# Editing a minibinder against a bacterial DtxR-type protein

The surface this minibinder covers on its target, a bacterial HTH dtxR-type domain-containing protein, is formed mainly by two helical stretches. They present a methionine, a leucine and a valine among polar and charged side chains, including an asparagine and several glutamates.

Target sequence: MPQKKQRSALGSSATVEDYLERILELINVKGYARVVDIAAALKISQASVTNMVQRLDGEGLLKYEKYRGLVLTTAGETLAMSACETVTR

Starting binder, 72 residues: DLRQEALELIDKTEKIIKAIGKERAYKRWQRFRKMVLKVINGDDEDIEIKIARLIRQLKLYYKMAEKLLASQ

Computed backbone of the complex, before any changes:
């Protein structure tokens, strides 16, 4: 039985930052960020990316635009660039 | 010169991030810096727009790094 629960208590916050960081990089370099590109960059399934993107959209960190793909809100950009611990909210 | 402004912001931010002394923060900065250098050294048609956007992001990065250093 695989033990996939070895993430630290802070790992979920780091995972969100990893998603936002890679999305920002894709937008800056390519002009867009698609689910397929994010999945390749993070080496995870597109289903996992879609689930996280829906959560981040609900949290106001990004928006999904039909033809442009993902765009970050100001809050999403800030978290993607944070050298600081933004976990204090 | 937009490229030179970006390079100056990179240098200023690098010094602050190093002074903060947190390994994870420095690794995230290094990744961002690498991306910025890749873009500003390119010759895309829209390069001025891209560099201007990156300068805005670099200024935000610098402000956040300054705030973190001051809080230590």
């Amino acid at each position: 039985m695989p033990q996939k629960k070895q993430r630290s208590a802070l790992g979920s916050s780091a995972t969100v930052e990893d998603y936002l960081e890679r999305i920002l990089e894709l937008i800056n370099v390519k002009g867009y960020a698609r689910v397929v590109d994010i999945a390749a960059a993070l080496k995870i399934s597109q289903a996992s990316v879609t689930n996280m993107v829906q959560r981040l959209d609900g949290e106001g960190l990004l928006k999904y635009e039909k033809y442009r793909g993902l765009v970050l809100t100001t809050a999403g950009e800030t978290l993607a660039m944070s050298a600081c611990e933004t976990v204090t909210r | 010169d937009l490229r030179q402004e970006a390079l100056e912001l990179i240098d200023k931010t690098e010094k602050i991030i190093k002074a903060i002394g947190k390994e994870r923060a420095y690794k995230r900065w290094q990744r961002f810096r690498k991306m910025v250098l890749k873009v500003i050294n390119g010759d895309d048609e829209d390069i001025e727009i891209k560099i201007a956007r990156l300068i805005r992001q670099l200024k935000l990065y610098y402000k956040m790094a300054e705030k973190l250093l001051a809080s230590q």

Binder helices 2 and 3 face the target, roughly from its E21 to V29 and from its E77 to C84. All structures and effects on binding here are computed by a predictive model, and none is measured. Each variant is made from the best design so far and compared with it. Residues belong to the binder unless labelled as the target's.

## R24Y/Q57L

R24, in helix 2, grazes target A14. Q57, in helix 3, rests against target L24 and M81 and hydrogen-bonds to target N28. The variant is predicted to bind much more weakly, and no reliable pose emerges. Leucine cannot form the hydrogen bond, a plausible cause, though R24Y may contribute.

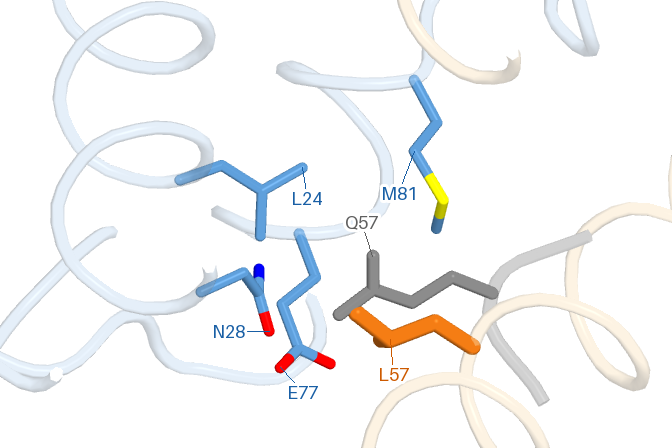
Q57L, with the old side chain in gray, the new one in orange, and target L24, N28, E77 and M81 in blue. The close-ups each come from a single predicted structure, whose polar contacts are dashed; the description keeps to bonds found in a majority of the models.

## R24K/F32R/V36Y/Q57Y

R24 and Q57 change along with two more helix 2 residues: F32, which lies against target M81, and V36, which has no lasting contact. The modelled interface deteriorates sharply, leaving no dependable pose. A charge beside the methionine and a bulky ring in place of the Q57 amide could each be responsible.

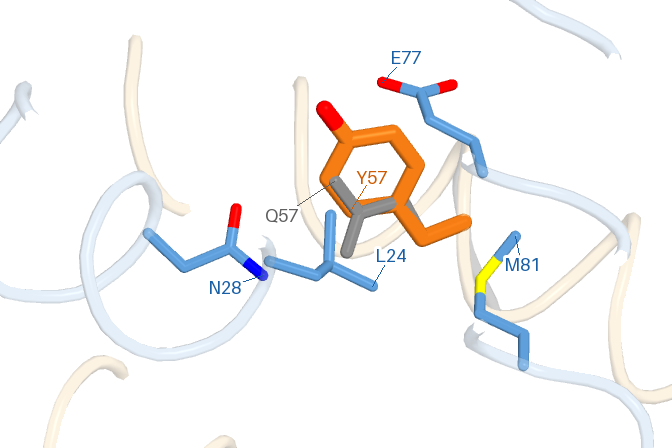
Q57Y overlaid on the earlier pose, near target L24, N28 and M81.

## Q57F/L68Y

Q57 spans target L24, N28 and M81, while L68, late in helix 3, touches target C84. The pair is predicted to be strongly deleterious. F57 meets target L24, E77 and M81, and Y68 stays on target C84, but the hydrogen bond at 57 is gone. R31, K50 and M64 also lose contacts, suggesting that the rings disturb the wider fit.

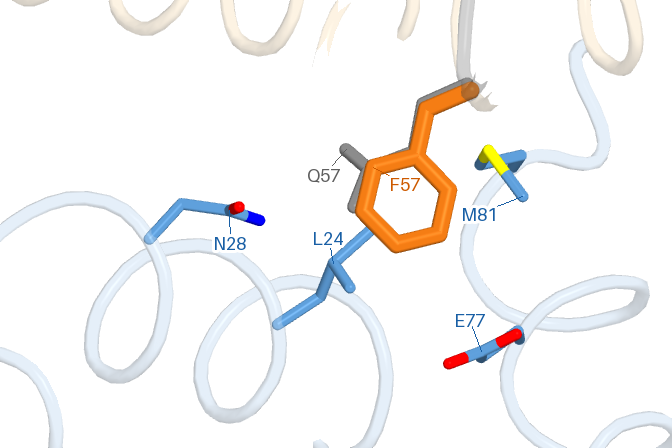
Q57F among target L24, N28, E77 and M81.

## R24M/R31H/K50S/Y61L

Besides the peripheral R24, this changes R31, salt-bridged to target E25; K50, hydrogen-bonded to the backbone of target V29; and Y61, resting on target M81. Predicted binding is far weaker, and the binder cannot be placed with confidence. Altering anchors on both target helices at once may be too disruptive.

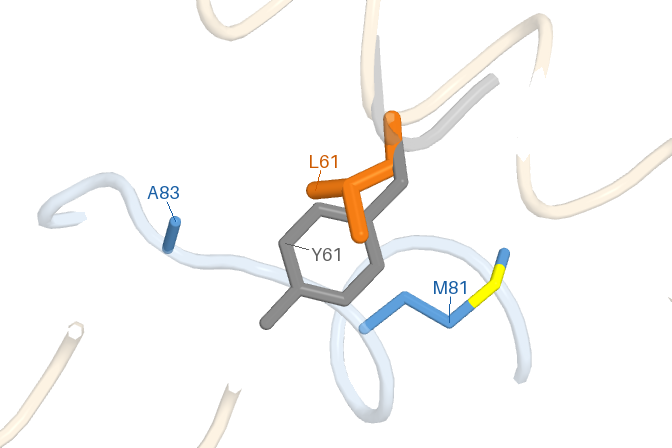
Y61L overlaid on the earlier pose, beside target M81 and A83.

## R28K/K38E

In helix 2, R28 hydrogen-bonds to the backbone of target A80, and K38 brushes target V29. This variant is predicted to bind more tightly and becomes the best design so far. K28 forms a salt bridge with target E21 and lies against target S82 and A83, while F32 gains contact with target L24. E38 has no steady partner. The shorter lysine may position its charge better, although the two edits are not tested separately.

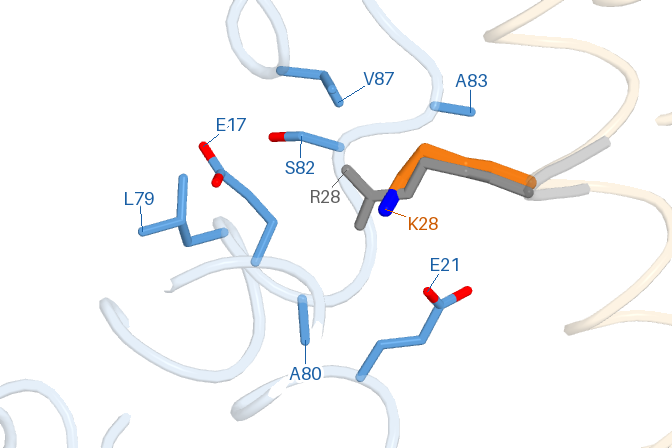
R28K with target E21, A80, S82 and A83.

## D44W/L60M

D44, in a loop, skims target V29, and L60, in helix 3, sits on target M81. The edits are predicted to be neutral and are not kept. W44 settles against target V29, and M60 keeps the methionine contact. Extra hydrophobic bulk at the loop seems to offer little.

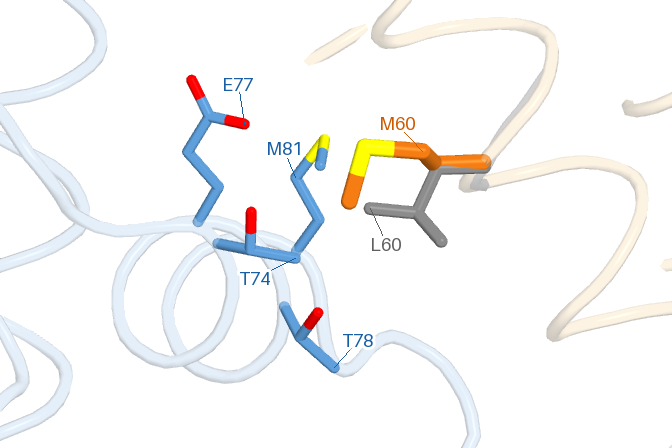
L60M near target E77, T78 and M81.

## K28R/L68D

K28 pairs with target E21, and L68 now touches target C84 and E85. The modelled interface deteriorates greatly. R28 bridges to target E17 and E21, whereas D68 scarcely reaches target E85. Lost packing and an acid placed near another acid may outweigh the added salt bridge, though the return to arginine could also cost something.

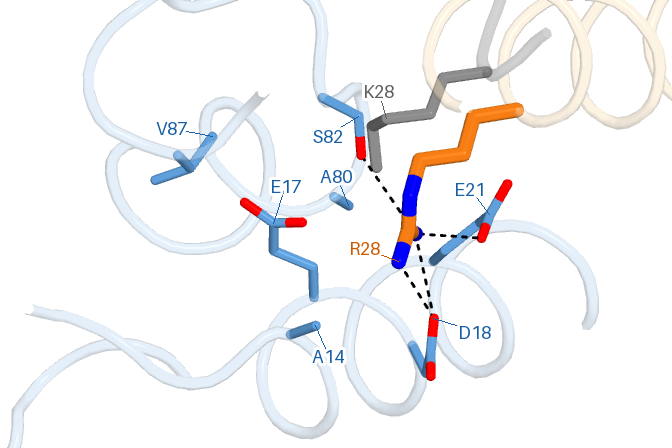
K28R with target E17, E21 and S82.

## K28S/K50L/Q57Y/M64N

K28, K50 and Q57 make polar links to target E21, V29 and N28, respectively, and M64 leans on target M81 from helix 3. The combination is predicted to be highly deleterious and yields no trustworthy pose. Removing polar links across the site while making position 64 less hydrophobic is a likely explanation.

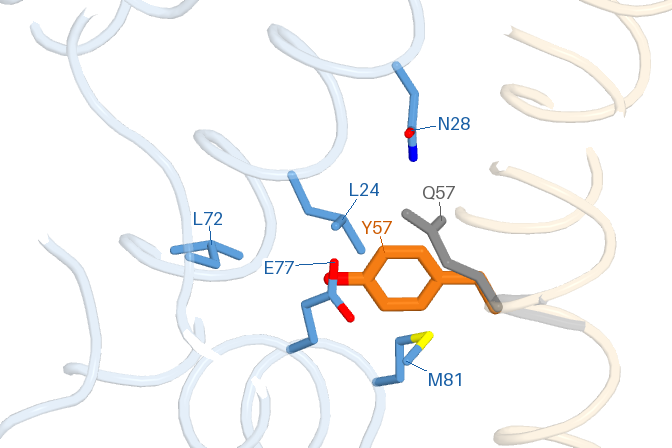
Q57Y superposed on the earlier pose, with target L24, N28, E77 and M81.

## R24V/M35L

R24 has no stable contact in the best design so far, and M35, in helix 2, lies over target N28. The variant is predicted to bind much more weakly. V24 grazes target V87, and L35 touches target E25, N28 and V29. These contacts do not explain the loss.

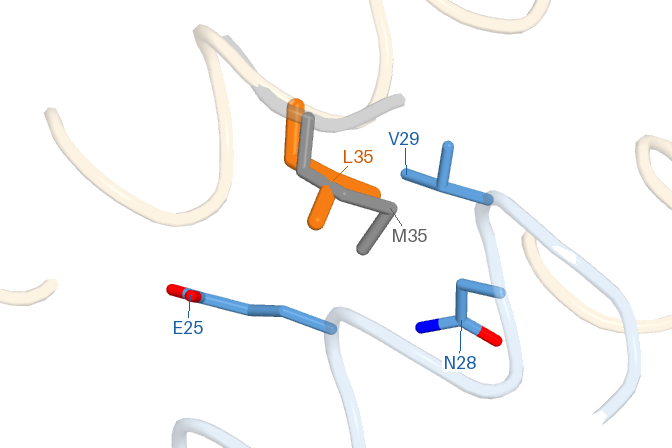
M35L beside target E25, N28 and V29.

## A25G/K28V/L60Q/A65L

In helix 2, A25 touches target A83 and K28 pairs with target E21. In helix 3, L60 meets target M81 and A65 brushes target C84. The modelled interface deteriorates severely, with no settled pose. Valine cannot keep the salt bridge, and glycine may loosen the helix; either could contribute.

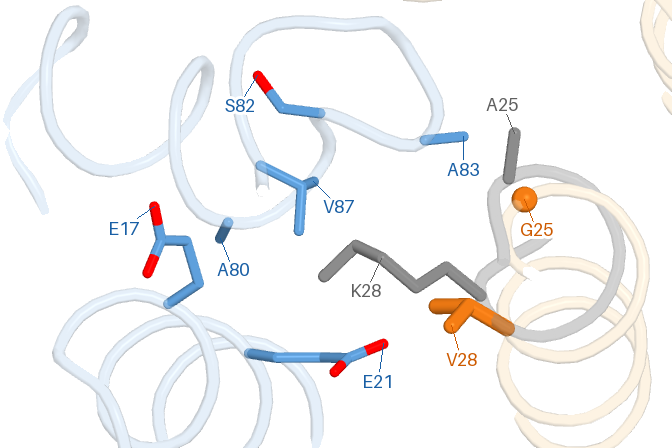
K28V and A25G overlaid on the earlier pose, near target E21, S82 and A83.

## K28R/D44Q/A65L/L68R

K28 engages target E21, D44 and A65 lightly touch target V29 and C84, respectively, and L68 rests on target C84 and E85. Binding is predicted to be far weaker. Yet R28 bridges to target D18 and E21, L65 meets target E85, and R68 bonds to target E85 and T88. Q44 stays marginal. F32 loses target L24, hinting that gains at the rim come at the centre's expense, but the contacts do not account for so large a drop.

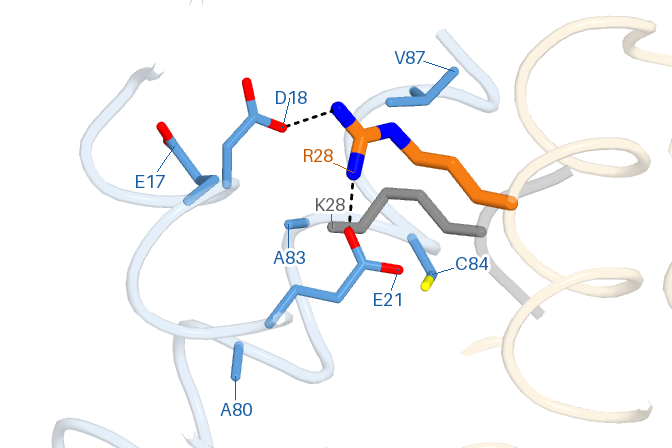
K28R with target D18, E21, C84 and V87.

## V39T/A65D

V39, in helix 2, nestles against target V29, while A65 just reaches target C84. Together the edits are predicted to be strongly deleterious. T39 loses its contact, and D65 only skims target A83. K28 trades target E21 for E17, and both F32 and Q57 leave target L24. Added polarity at these two sites may alter how the binder sits.

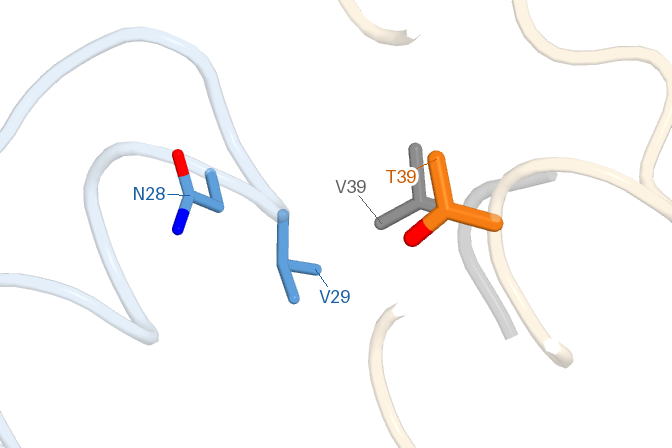
V39T beside target N28 and V29.

## D44L/R56Y

D44 grazes target V29, and R56, in helix 3, forms a salt bridge with target E77. The variant is predicted to bind more weakly. L44 remains marginal, and Y56 hardly reaches the glutamate. The missing charge pair is the simplest explanation.

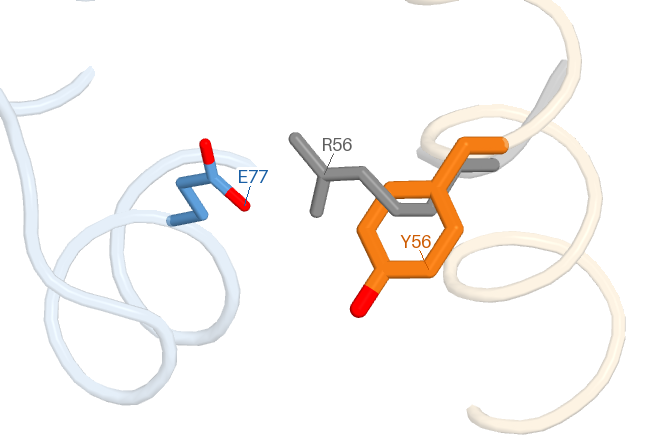
R56Y with target E77.

## R24Q/L54A/L60V/Y61E

R24 has no steady partner. Along helix 3, L54 touches target N28, L60 target M81, and Y61 target M81 and A83. The modelled interface deteriorates greatly, and the pose becomes uncertain. Smaller side chains and a charge in place of the aromatic ring probably strip too much packing from this helix.

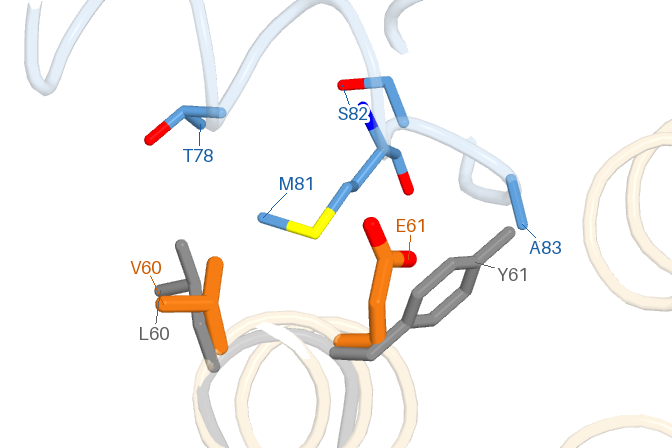
Y61E and L60V overlaid on the earlier pose, near target T78, M81 and A83.

## K28L/R31W/R53T/Q57N

K28 and R31 pair with target E21 and E25. R53 and Q57 both hydrogen-bond to target N28, and R53 also to the backbone of target I27. Predicted binding is much weaker, with no convincing pose. Both salt bridges become impossible, and the shorter T53 and N57 may fall short of their partners.

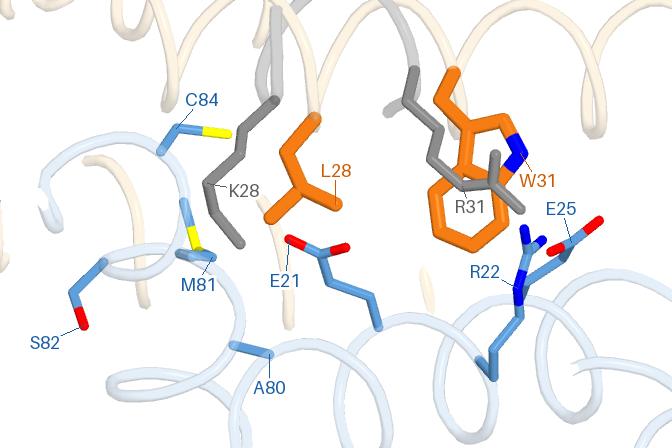
R31W and K28L with target E21, R22 and E25.

## R33K/V36A/L60E/L68A

R33 and V36, in helix 2, make no lasting target contact. L60 lies on target M81, and L68 on target C84 and E85. The modelled interface improves, and all four edits are carried forward.

E60 still rests on target M81, presumably through the nonpolar part of its side chain, and A68 meets target V87. E38 gains contact with target V29 and V39 with target N28, which L54 no longer touches. Smaller side chains may let the helices settle differently, but no single edit can be credited.

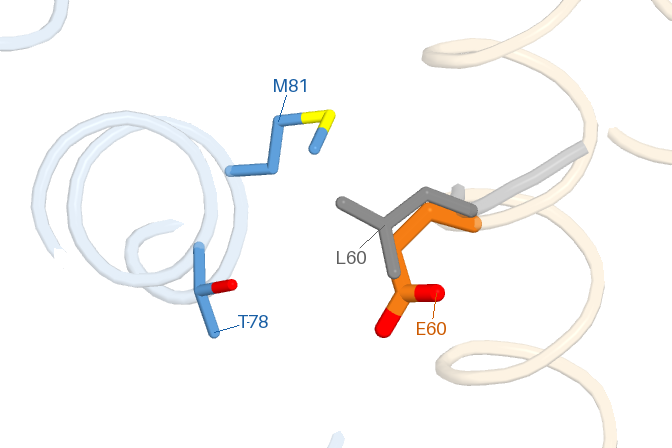
L60E beside target T78 and M81.

## K22A/R31L/R56E/M64V

K22 is a loop residue without a steady partner. R31 and R56 pair with target E25 and E77, and M64 touches target M81. The variant is predicted to bind far more weakly and has no reliable pose. Leucine removes the like-charge encounter between R31 and target R22, but also the salt bridge, and E56 probably repels target E77.

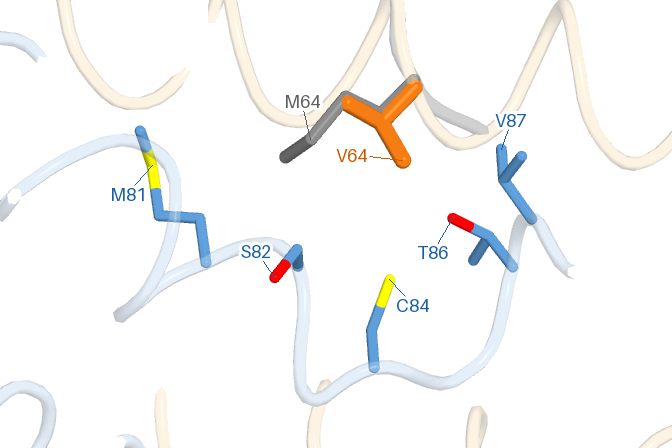
M64V overlaid on the earlier pose, near target M81, S82 and C84.

## I17T/F32I/K50R/M64L

I17, in helix 1, has no stable target contact. F32 spans target L24 and M81, K50 bonds to the backbone of target V29, and M64 meets target M81. The set is predicted to be deleterious. In a shifted pose, R50 bonds to the backbones of target V29 and K30, but I32 loses target L24, L64 only brushes target M81, and E60 leaves it. Thinner central packing seems to outweigh the extra hydrogen bond.

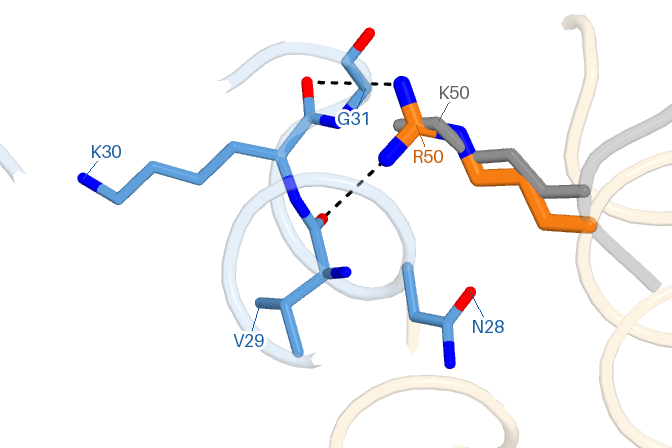
K50R with target N28, V29, K30 and G31.

## K50V/M64Q

K50 donates a hydrogen bond to the backbone of target V29, and M64 helps cover target M81. The modelled interface deteriorates sharply. The binder shifts, with V50 against target V29 and K30 and Q64 against target C84, while F32 loses target M81 and M35 loses target N28. The two original residues may hold helix 3 in register.

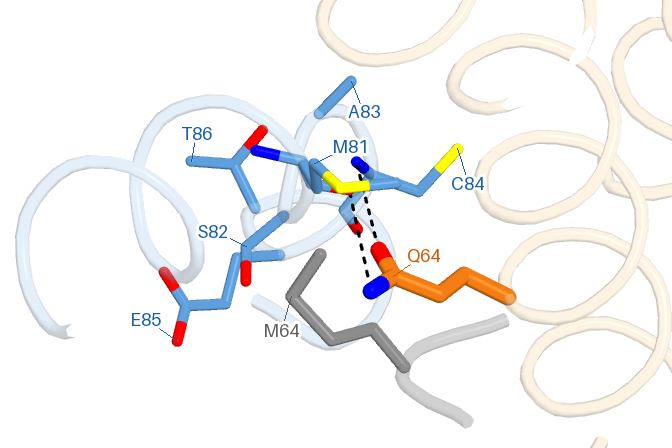
M64Q near target M81, S82 and C84.

## The design with R28K/R33K/V36A/K38E/L60E/L68A

The best design overall combines R28K/K38E with R33K/V36A/L60E/L68A. It is predicted to bind more tightly than the starting design, and its interface is modelled with confidence.

Final sequence: DLRQEALELIDKTEKIIKAIGKERAYKKWQRFKKMALEVINGDDEDIEIKIARLIRQLKEYYKMAEKALASQ

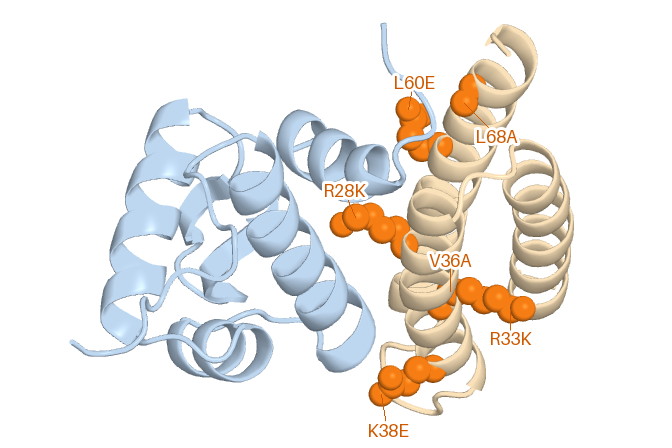
The final complex, with the target in pale blue, the binder in pale orange, and side chains that differ from the start as orange spheres.

## What this target wants from a binder

The predictions favor a hydrophobic enclosure for target M81, built from aromatic F32 and Y61 and flexible M64, with F32 also reaching target L24. Beside it they favor glutamine at 57, which combines packing with a hydrogen bond to target N28. Every variant replacing Q57 is predicted to bind much more weakly, although these, like all the variants, carry several edits. Nonpolar M35 and V39 cover target N28 and V29, while the long donors K50 and R53 reach the nearby target backbone.

Around this centre, the predictions favor positive charges facing the target's glutamates: K28 for target E21, R31 for target E25 and R56 for target E77. Position 60 is more permissive, with leucine, methionine and glutamate all appearing in designs that fare well, and alanine suffices at 68.

The predictions argue against removing or reversing those positive charges, putting a hydrophobic or aromatic residue at 57, and making positions 32, 39 or 64 polar. They also give little reason to chase extra contacts at the rim, especially when packing on target L24 and M81 is lost in exchange.